Target, a MarR family DNA-binding transcriptional regulator from Actinomycetota: MYDGGMTAKNDRTGGDERGTAFRINRNSVRSLSPTYADAFLGLVRAGEQLERTLDSELRRAHGIGLRGFEVLLHLGVFSPDGRLPLTQLTVQAPLSQSRMSRLVAELERDGLVSRETDERDTRAVKVAITEEGLGLLRAAQDTHYDGLERHLFSRLTRDDIAQLAKVTRKLLRRVDDEGAGSRGA

Starting nanobody (VHH): QVQLVESGGGSVQAGGSLRLSCAASGQTDSIGIMGWFRQAPGKEREGVAALLVFSGGTYYADSVKGRFTVSLDNAKNTVYLQMNSLKPEDTALYYCAAFKTVDMDAVTQGKADYWGQGTQVTVSA

Co-folded model of the target and the binder:
């Protein structure tokens, strides 16, 4: 039992018991410890840099951005019949509904996909890859995979890649708590 | 190598529910698709449901759409099949399957790399 009037000892190193994720500075402001800061900033910055670089390479070589190429992958590889509901694409890719609708419209103008309505529900929209879309998918795969090798995999050991896949699956599962969500590889 | 162990089978009256589980162990980081297949007596084995691990995308046979749900618990490396509104026609031996690809053609062809031993589901009229 404290004697009630003594000096209060502030815990300036506040944080959880799991390894000091936080520090408190002279302004009573919390900051991440260096390892945790590196993990957070590294994930965000490496992801943004990788996406920008792969997008630029695909656009330069084939006139399609990374997000468009990913839609073609979801239809041509990750779907059993080359078709997916628009709503499922927004979850799997992922993108907001409005961004996905604009992307699909672009791909349709280029002849790479088509929009189909369900015969039983005309408000349900499916996106189907075309033969031209399959051709572009096949032609652009080498550019994409070479880009992944140069900008991601060549910098990592096999164990690094396995751990990265494991960690990111954990992170993306939390986003999927309320329904089906996209999980990056 | 990957080992798959199914559980949760049993007997139930028509209209009832069962939840199947498939625990995966071993080198599971090589698995891109998890699936459920079934084989009724005298019939060919058929695909029931599949799940893309990386995206959470799910696919179902027409005969089970709206009644069955496949899901994944990554923390437990366990895939589930929730079977509701069961019919006698659902009576079969149910197999868990794992695929070392993300290409859904493997699933439609039933060419899994790993199979479980199966768990029996029996639905009485």
């Amino acid at each position: 039992m404290y004697d009630g009037g003594m000096t209060a000892k502030n815990d300036r190193t506040g944080g959880d018991e799991r390894g000091t994720a936080f520090r408190i500075n002279r302004n009573s402001v919390r900051s991440l410890s260096p390892t945790y800061a590196d993990a957070f900033l590294g994930l965000v910055r490496a992801g943004e840099q990788l996406e920008r670089t792969l997008d630029s390479e695909l656009r330069r070589a084939h006139g399609i951005g990374l997000r468009g190429f990913e839609v073609l992958l979801h239809l041509g590889v990750f779907s059993p019949d080359g078709r997916l509901p628009l709503t499922q694409l927004t979850v799997q890719a992922p993108l907001s509904q409005s961004r996905m609708s604009r992307l699909v419209a672009e791909l349709e103008r280029d002849g790479l996909v088509s929009r189909e309505t369900d015969e039983r529900d005309t408000r349900a929209v499916k996106v189907a890859i075309t033969e031209e879309g399959l051709g572009l998918l096949r032609a652009a795969q080498d550019t994409h995979y070479d880009g992944l090798e140069r900008h991601l995999f060549s910098r990592l050991t096999r164990d690094d890649i396995a751990q990265l896949a494991k960690v990111t699956r954990k992170l993306l599962r939390r986003v999927d708590d309320e329904g089906a969500g996209s999980r990056g590889a | 190598q990957v080992q798959l162990v199914e559980s949760g089978g049993g007997s139930v009256q028509a209209g009832g529910s069962l939840r199947l589980s498939c625990a995966a162990s071993g080198q599971t980081d090589s698995i891109g698709i998890m699936g459920w297949f079934r084989q009724a007596p005298g019939k060919e084995r058929e695909g029931v449901a599949a799940l893309l691990v990386f995206s959470g995308g799910t696919y179902y046979a027409d005969s089970v759409k709206g009644r069955f749900t496949v899901s994944l618990d990554n923390a437990k490396n366990t895939v589930y099949l929730q079977m509701n509104s069961l019919k006698p026609e659902d009576t079969a031996l149910y197999y868990c399957a794992a695929f070392k690809t993300v290409d859904m053609d493997a699933v439609t062809q039933g060419k899994a790399d790993y199979w479980g031993q199966g768990t029996q589901v029996t639905v009485s009229a």

The starting site centred on target F78, in a loop that continues through S79 and P80. Binder L52 and F54 from CDR2 and V102 from CDR3 gathered around its aromatic ring. Binder Y59 hydrogen-bonded to the F78 backbone and rested against target P80 and L84, while binder S55 lay against Q92 in a target helix. In CDR3, D103 touched target V77, and M104 formed a backbone-to-backbone hydrogen bond with V77 while lying along F78, S79 and P80.

Residues are numbered sequentially along each chain, not by an antibody scheme. All structures and outcomes here are model predictions, and none was measured in an experiment. Each step was compared with the parent sequence, meaning the best design up to that point.

Step 1 made the swap S55D in CDR2, and predicted affinity decreased. Serine had rested against target Q92, but the aspartate variant could not be placed on the target with confidence. A negative charge may be costly in this partly enclosed polar spot, where it would have to shed water.

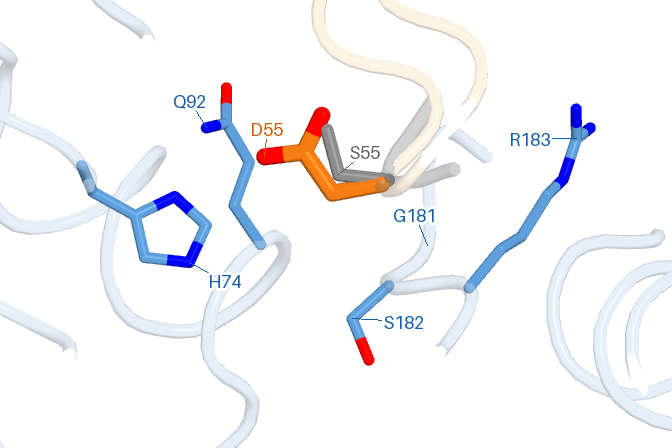
S55D laid onto the parent's pose near target H74 and Q92, with the old side chain gray, the new one orange and target residues blue. Here and below, any dashes link polar atoms that lie close in one sampled model; some don't hold up in repeat predictions, and the text doesn't count them.

Step 2 tried F54S, also in CDR2, which was predicted to weaken binding. The phenylalanine had packed against target F78, and with serine the model found no reliable pose. A small hydroxyl side chain probably could not replace the broad nonpolar contact between two rings.

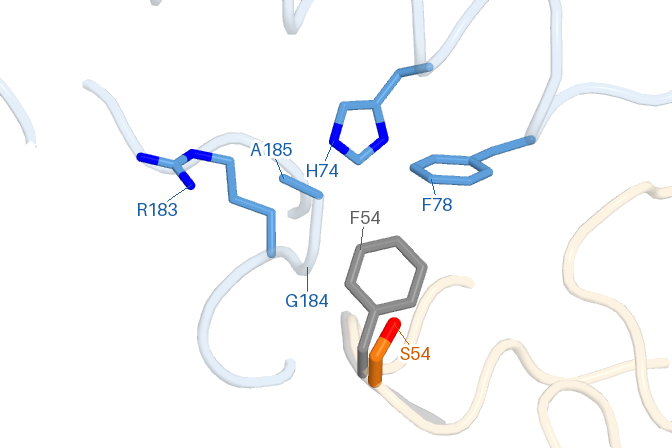
F54S, shown with target residues including H74 and F78.

In step 3, the CDR2 swap G57D sent computed binding down. Glycine had only grazed target Q88 and Q92, and the variant's position on the target was uncertain. Aspartate adds bulk and charge and restricts the backbone more than glycine does, and any of these could have been responsible.

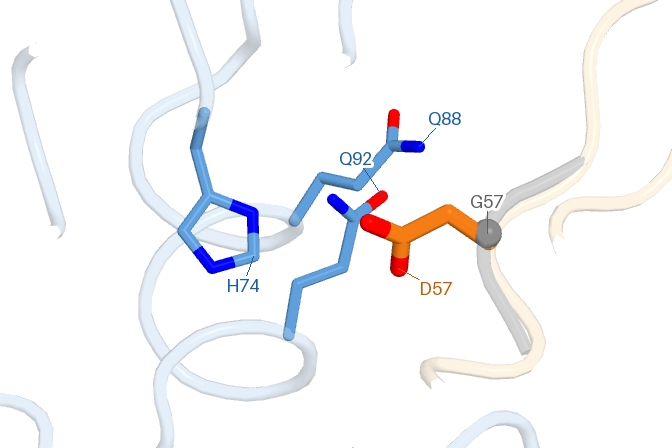
G57D superimposed on the parent's pose, beside target H74, Q88 and Q92.

Step 4 introduced S55N, and predicted affinity increased. In a shifted pose, asparagine kept the packing against target Q92 and added hydrogen bonds to both H74 and Q92. Its neutral amide reaches farther than a serine hydroxyl and can both donate and accept hydrogen bonds, which plausibly explains why it fared differently from the similarly shaped aspartate. S55N was carried forward.

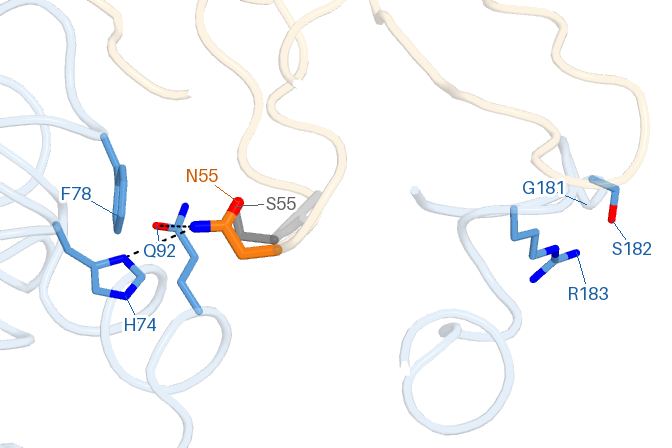
S55N, with target H74, F78 and Q92 among the residues drawn.

Step 5, F54L, left the nanobody less likely to bind, by the model. Where phenylalanine had met target F78, the leucine variant gave no dependable arrangement to inspect. Taken with the serine result, this suggested that hydrophobicity alone was insufficient and that the size or flat face of the ring mattered.

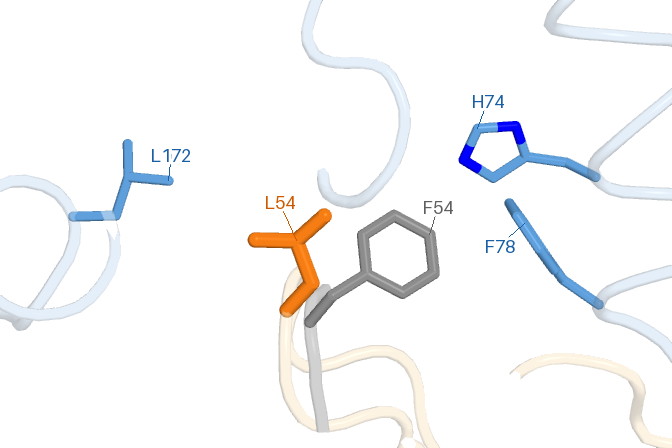
F54L beside target H74, F78 and L172.

With L52D in CDR2 at step 6, computed binding went down sharply. Leucine had been part of the nonpolar cluster around target F78, and the model could no longer settle on a complex. Pressing a carboxylate against a phenyl ring would likely cost hydration without supplying a polar partner in return.

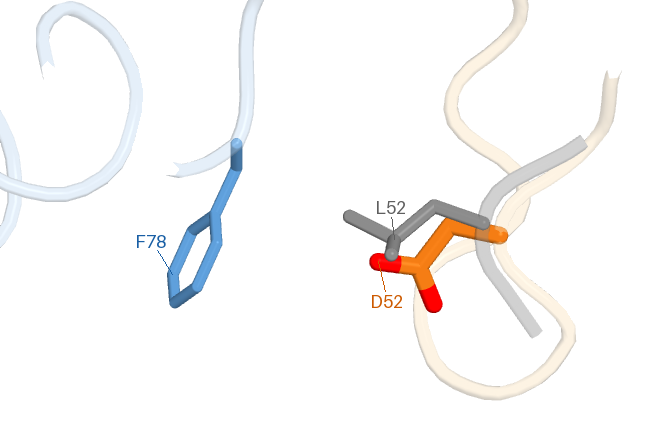
L52D laid onto the parent's pose next to target F78.

Step 7 tested N55R, which was expected to hurt binding greatly. Asparagine had bridged target H74 and Q92, whereas the arginine variant had no trustworthy placement. The long, positively charged side chain was probably a poor fit for a space that accommodated a compact amide.

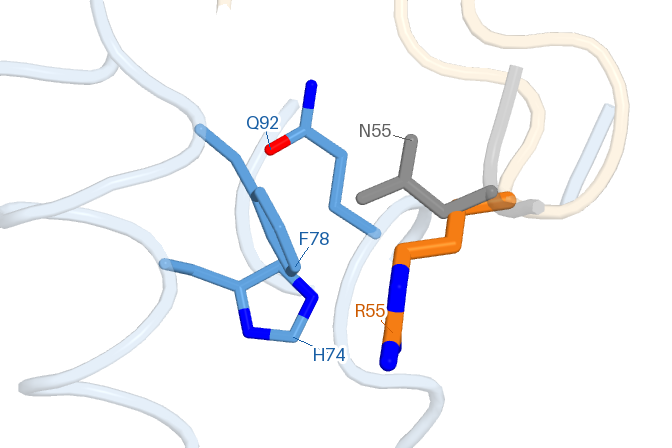
N55R with target H74, F78 and Q92.

Step 8 moved to CDR3 with T108F, and predicted affinity decreased markedly. Threonine had sat against target P80. Aromatic rings often pack well on proline, but this variant yielded no convincing pose, so there may have been too little room for one here.

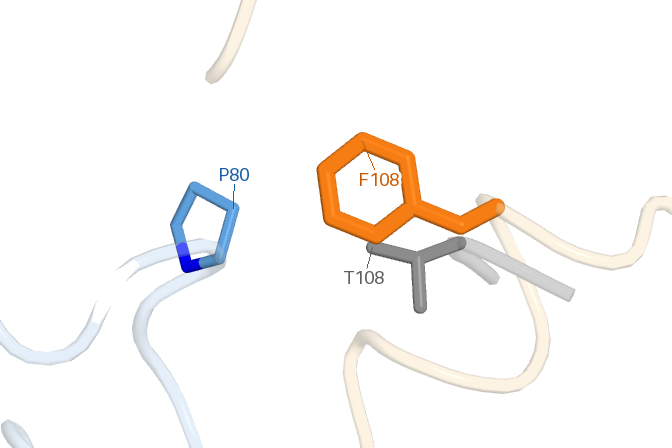
T108F next to target P80.

Step 9 combined D29E in CDR1 with V102Y in CDR3, and the pair was predicted to strengthen binding greatly. Tyrosine preserved the contact that valine had made with target F78 and added a hydrogen bond to R169, in a target helix. Binder D29 had lacked a steady contact, and E29 only brushed R169. The pose also shifted, so that the backbone of binder I31 hydrogen-bonded to R169 and binder V53 packed against it.

Tyrosine, with a ring for F78 and a hydroxyl for R169, offered an appealing explanation, but neither swap was tested alone and the gain could not be divided between them. Both joined S55N in the parent sequence.

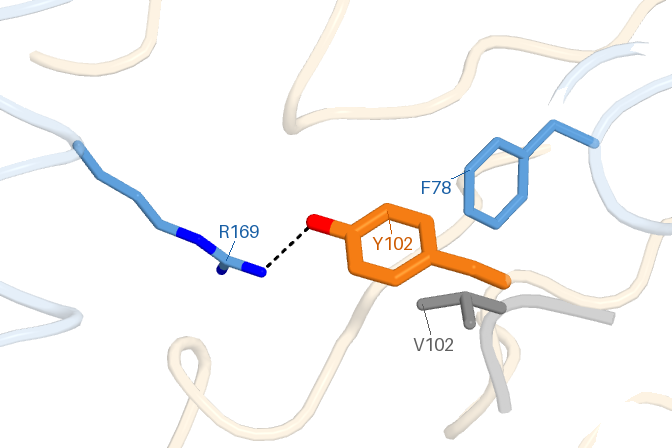
V102Y with target F78 and R169.

Step 10 paired G57Y with Y102W, and computed binding went far down. Unlike glycine, which had scarcely reached target Q92, Y57 hydrogen-bonded to H74 and packed against H74, F78, L84, Q88 and Q92. W102 still met target F78 but made no hydrogen bond to R169. As the pose moved, binder I31 and V53 lost their R169 contacts too, and binder N55 traded its earlier hydrogen bond to Q92 for one involving backbone. The new packing apparently did not compensate for the losses around R169, although the effects of the two swaps could not be separated.

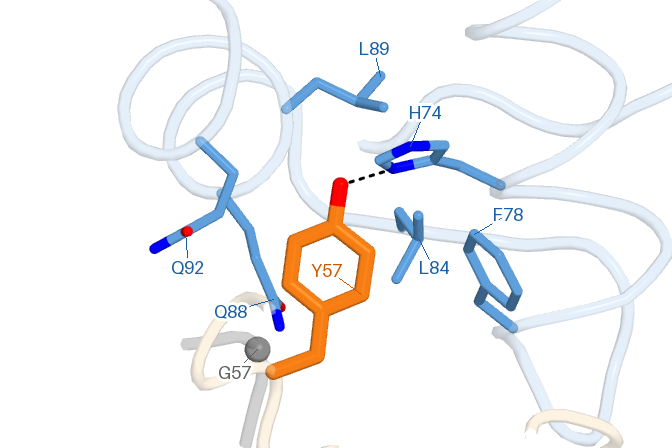
G57Y among target H74, F78, L84, Q88, L89 and Q92.

At step 11, V53A in CDR2 left predicted affinity essentially unchanged. Alanine retained only a glancing contact with target R169, but in the adjusted pose binder F54 gained packing against target H74, and binder Y59 against F78. These changes may have offset one another. The parent sequence kept valine.

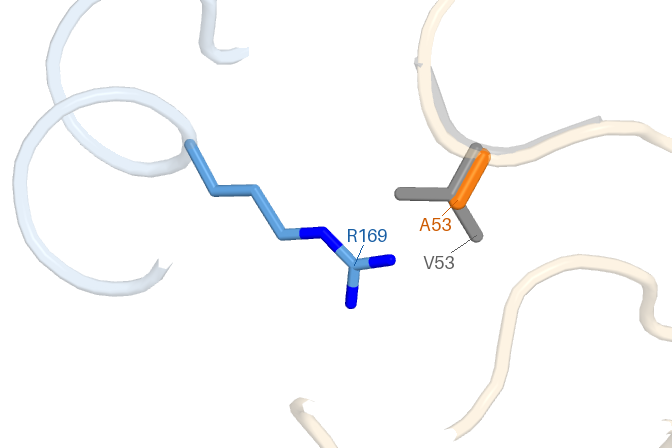
V53A beside target R169.

Step 12 brought in N55H and Y102F together, making the nanobody much less likely to bind, by the model. Histidine lay against target H74 and F78 without asparagine's hydrogen bonds to H74 and Q92. F102 kept the F78 contact but had no hydroxyl to offer R169. The pose changed as well, and binder F54 left F78 for target L172. Losing polar contacts at both positions was a plausible cause, with neither swap isolated.

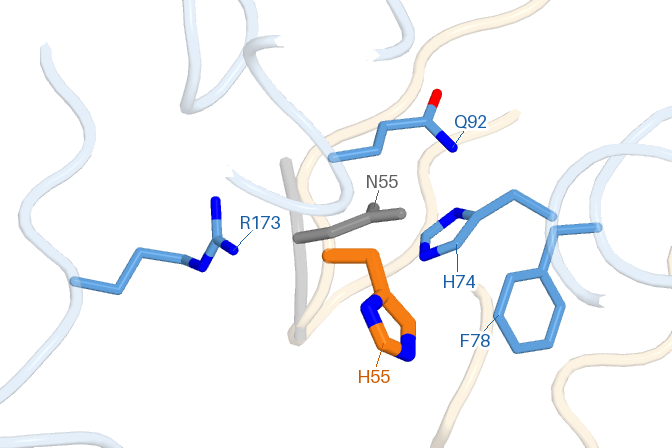
N55H with target H74, F78, Q92 and R173.

The swap in step 13, L52F, was expected to hurt binding. Phenylalanine contacted target F78 as leucine had, but binder N55 lost its hydrogen bond to Q92 and binder Y59 lost its packing against target S79. The larger side chain seemed to disturb its neighbours without gaining a new partner.

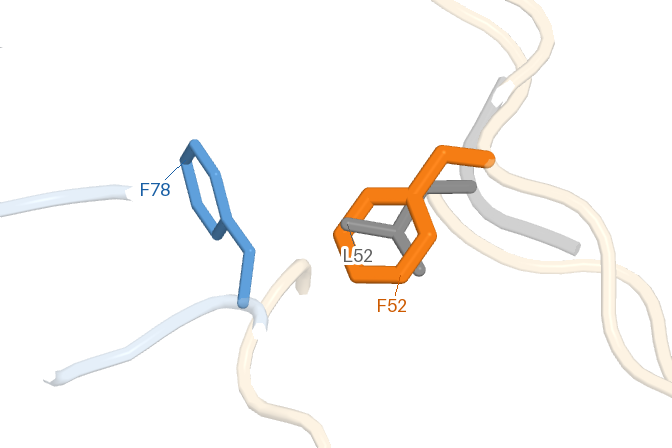
L52F next to target F78.

Step 14 made I31A in CDR1, and computed binding went up. This residue hydrogen-bonded to target R169 through its backbone, so the bond survived the shortening of the side chain. The pose shifted, and binder E29 came to rest against target A162 and K166. The benefit was probably indirect, with less bulk allowing CDR1 to settle against the helix. I31A was added to the parent sequence.

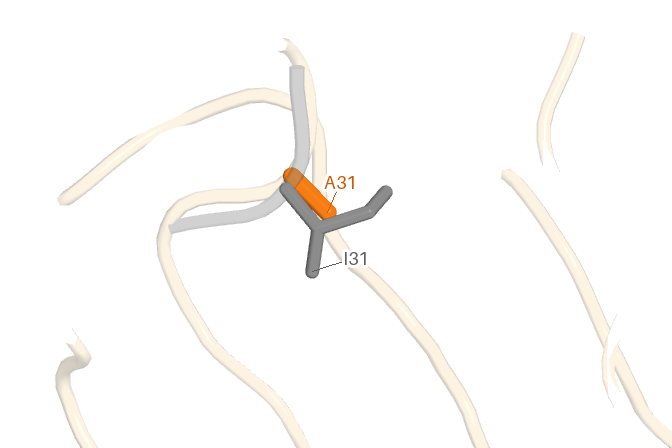
I31A, with no target residue close enough to be drawn.

In step 15, L52M and N55D were made together, and predicted affinity decreased steeply. In the parent sequence these positions had packed against target F78 and bonded to H74 and Q92, respectively, but the variant could not be positioned reliably. Aspartate lacks the amide's hydrogen-bond donor, and the result agreed with step 1, though the more flexible methionine may also have contributed.

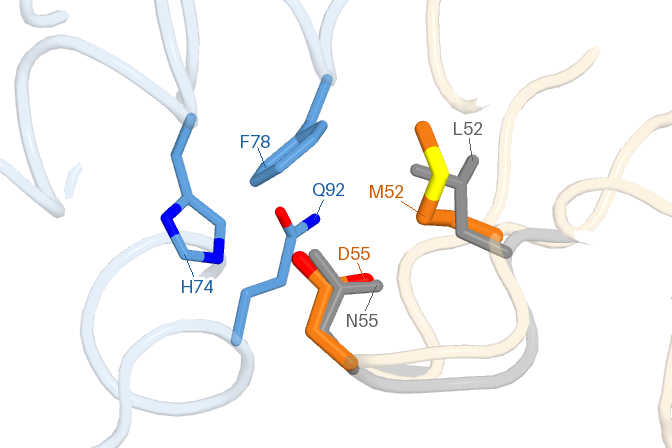
N55D and L52M superimposed on the parent's pose, with target H74, F78 and Q92.

Step 16 tried V53T, which was predicted to weaken binding. Threonine formed a hydrogen bond to target R169 in place of valine's packing. However, the backbone of binder T28 lost its own hydrogen bond to R169, and binder E29 lost its contacts with A162 and K166. The new hydroxyl may have competed with CDR1 for the arginine, so that one added bond disrupted a more useful arrangement. Valine was retained.

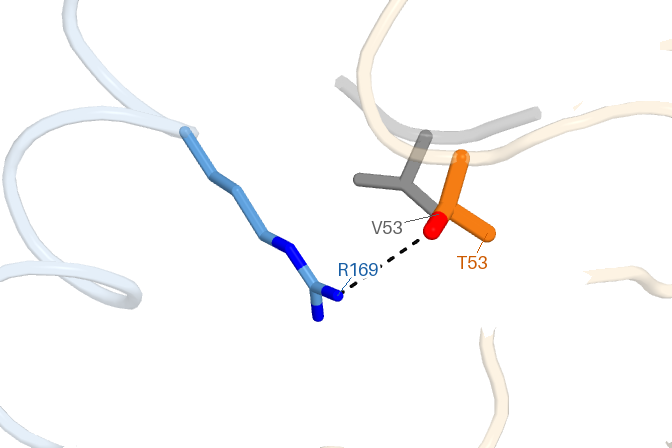
V53T beside target R169.

The best design overall carried D29E, I31A, S55N and V102Y. Its predicted affinity was far higher than that of the starting nanobody, and its interface was modelled with confidence.

Final nanobody: QVQLVESGGGSVQAGGSLRLSCAASGQTESAGIMGWFRQAPGKEREGVAALLVFNGGTYYADSVKGRFTVSLDNAKNTVYLQMNSLKPEDTALYYCAAFKTYDMDAVTQGKADYWGQGTQVTVSA

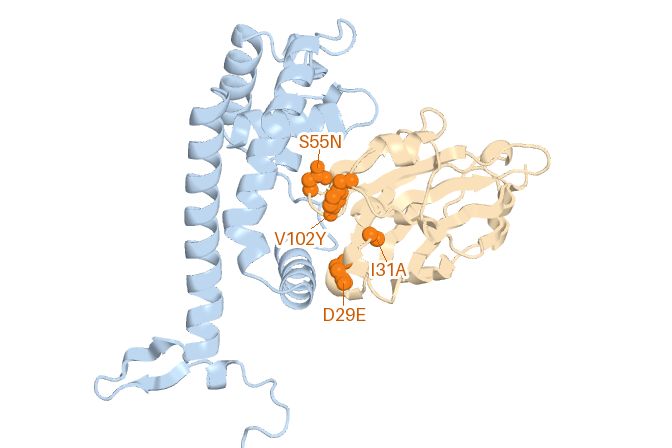
The whole final complex, with the target pale blue, the binder pale orange and the side chains that differ from the start as orange spheres.

For this target, the predictions favored a binder that enclosed F78 in closely fitted nonpolar side chains: leucine at binder position 52, phenylalanine at 54 and the ring of a tyrosine at 102. Binder Y59, D103 and M104 covered the surrounding target stretch from V77 to P80, with Y59 and M104 bonding to its backbone, although these three positions were never varied.

Two polar sites complemented that core. Target H74 and Q92 were best served by a compact, neutral amide at binder position 55. Target R169 was held by hydrogen bonds from binder Y102 and the backbones of T28 and A31, with V53 packed against it and framework N74 bonded to its backbone. Here the predictions favored a small residue at binder position 31 and a small nonpolar one at 53, with E29 lying against target A162 and K166.

The predictions disfavored charge at binder positions 52, 55 and 57, loss of the ring at 54, phenylalanine at 52 or 108, and threonine at 53. Replacing Y102 or placing tyrosine at 57 also fared poorly, though only paired swaps tested these. A new contact at one position was not enough to raise predicted affinity when it came at the expense of the existing network around target R169.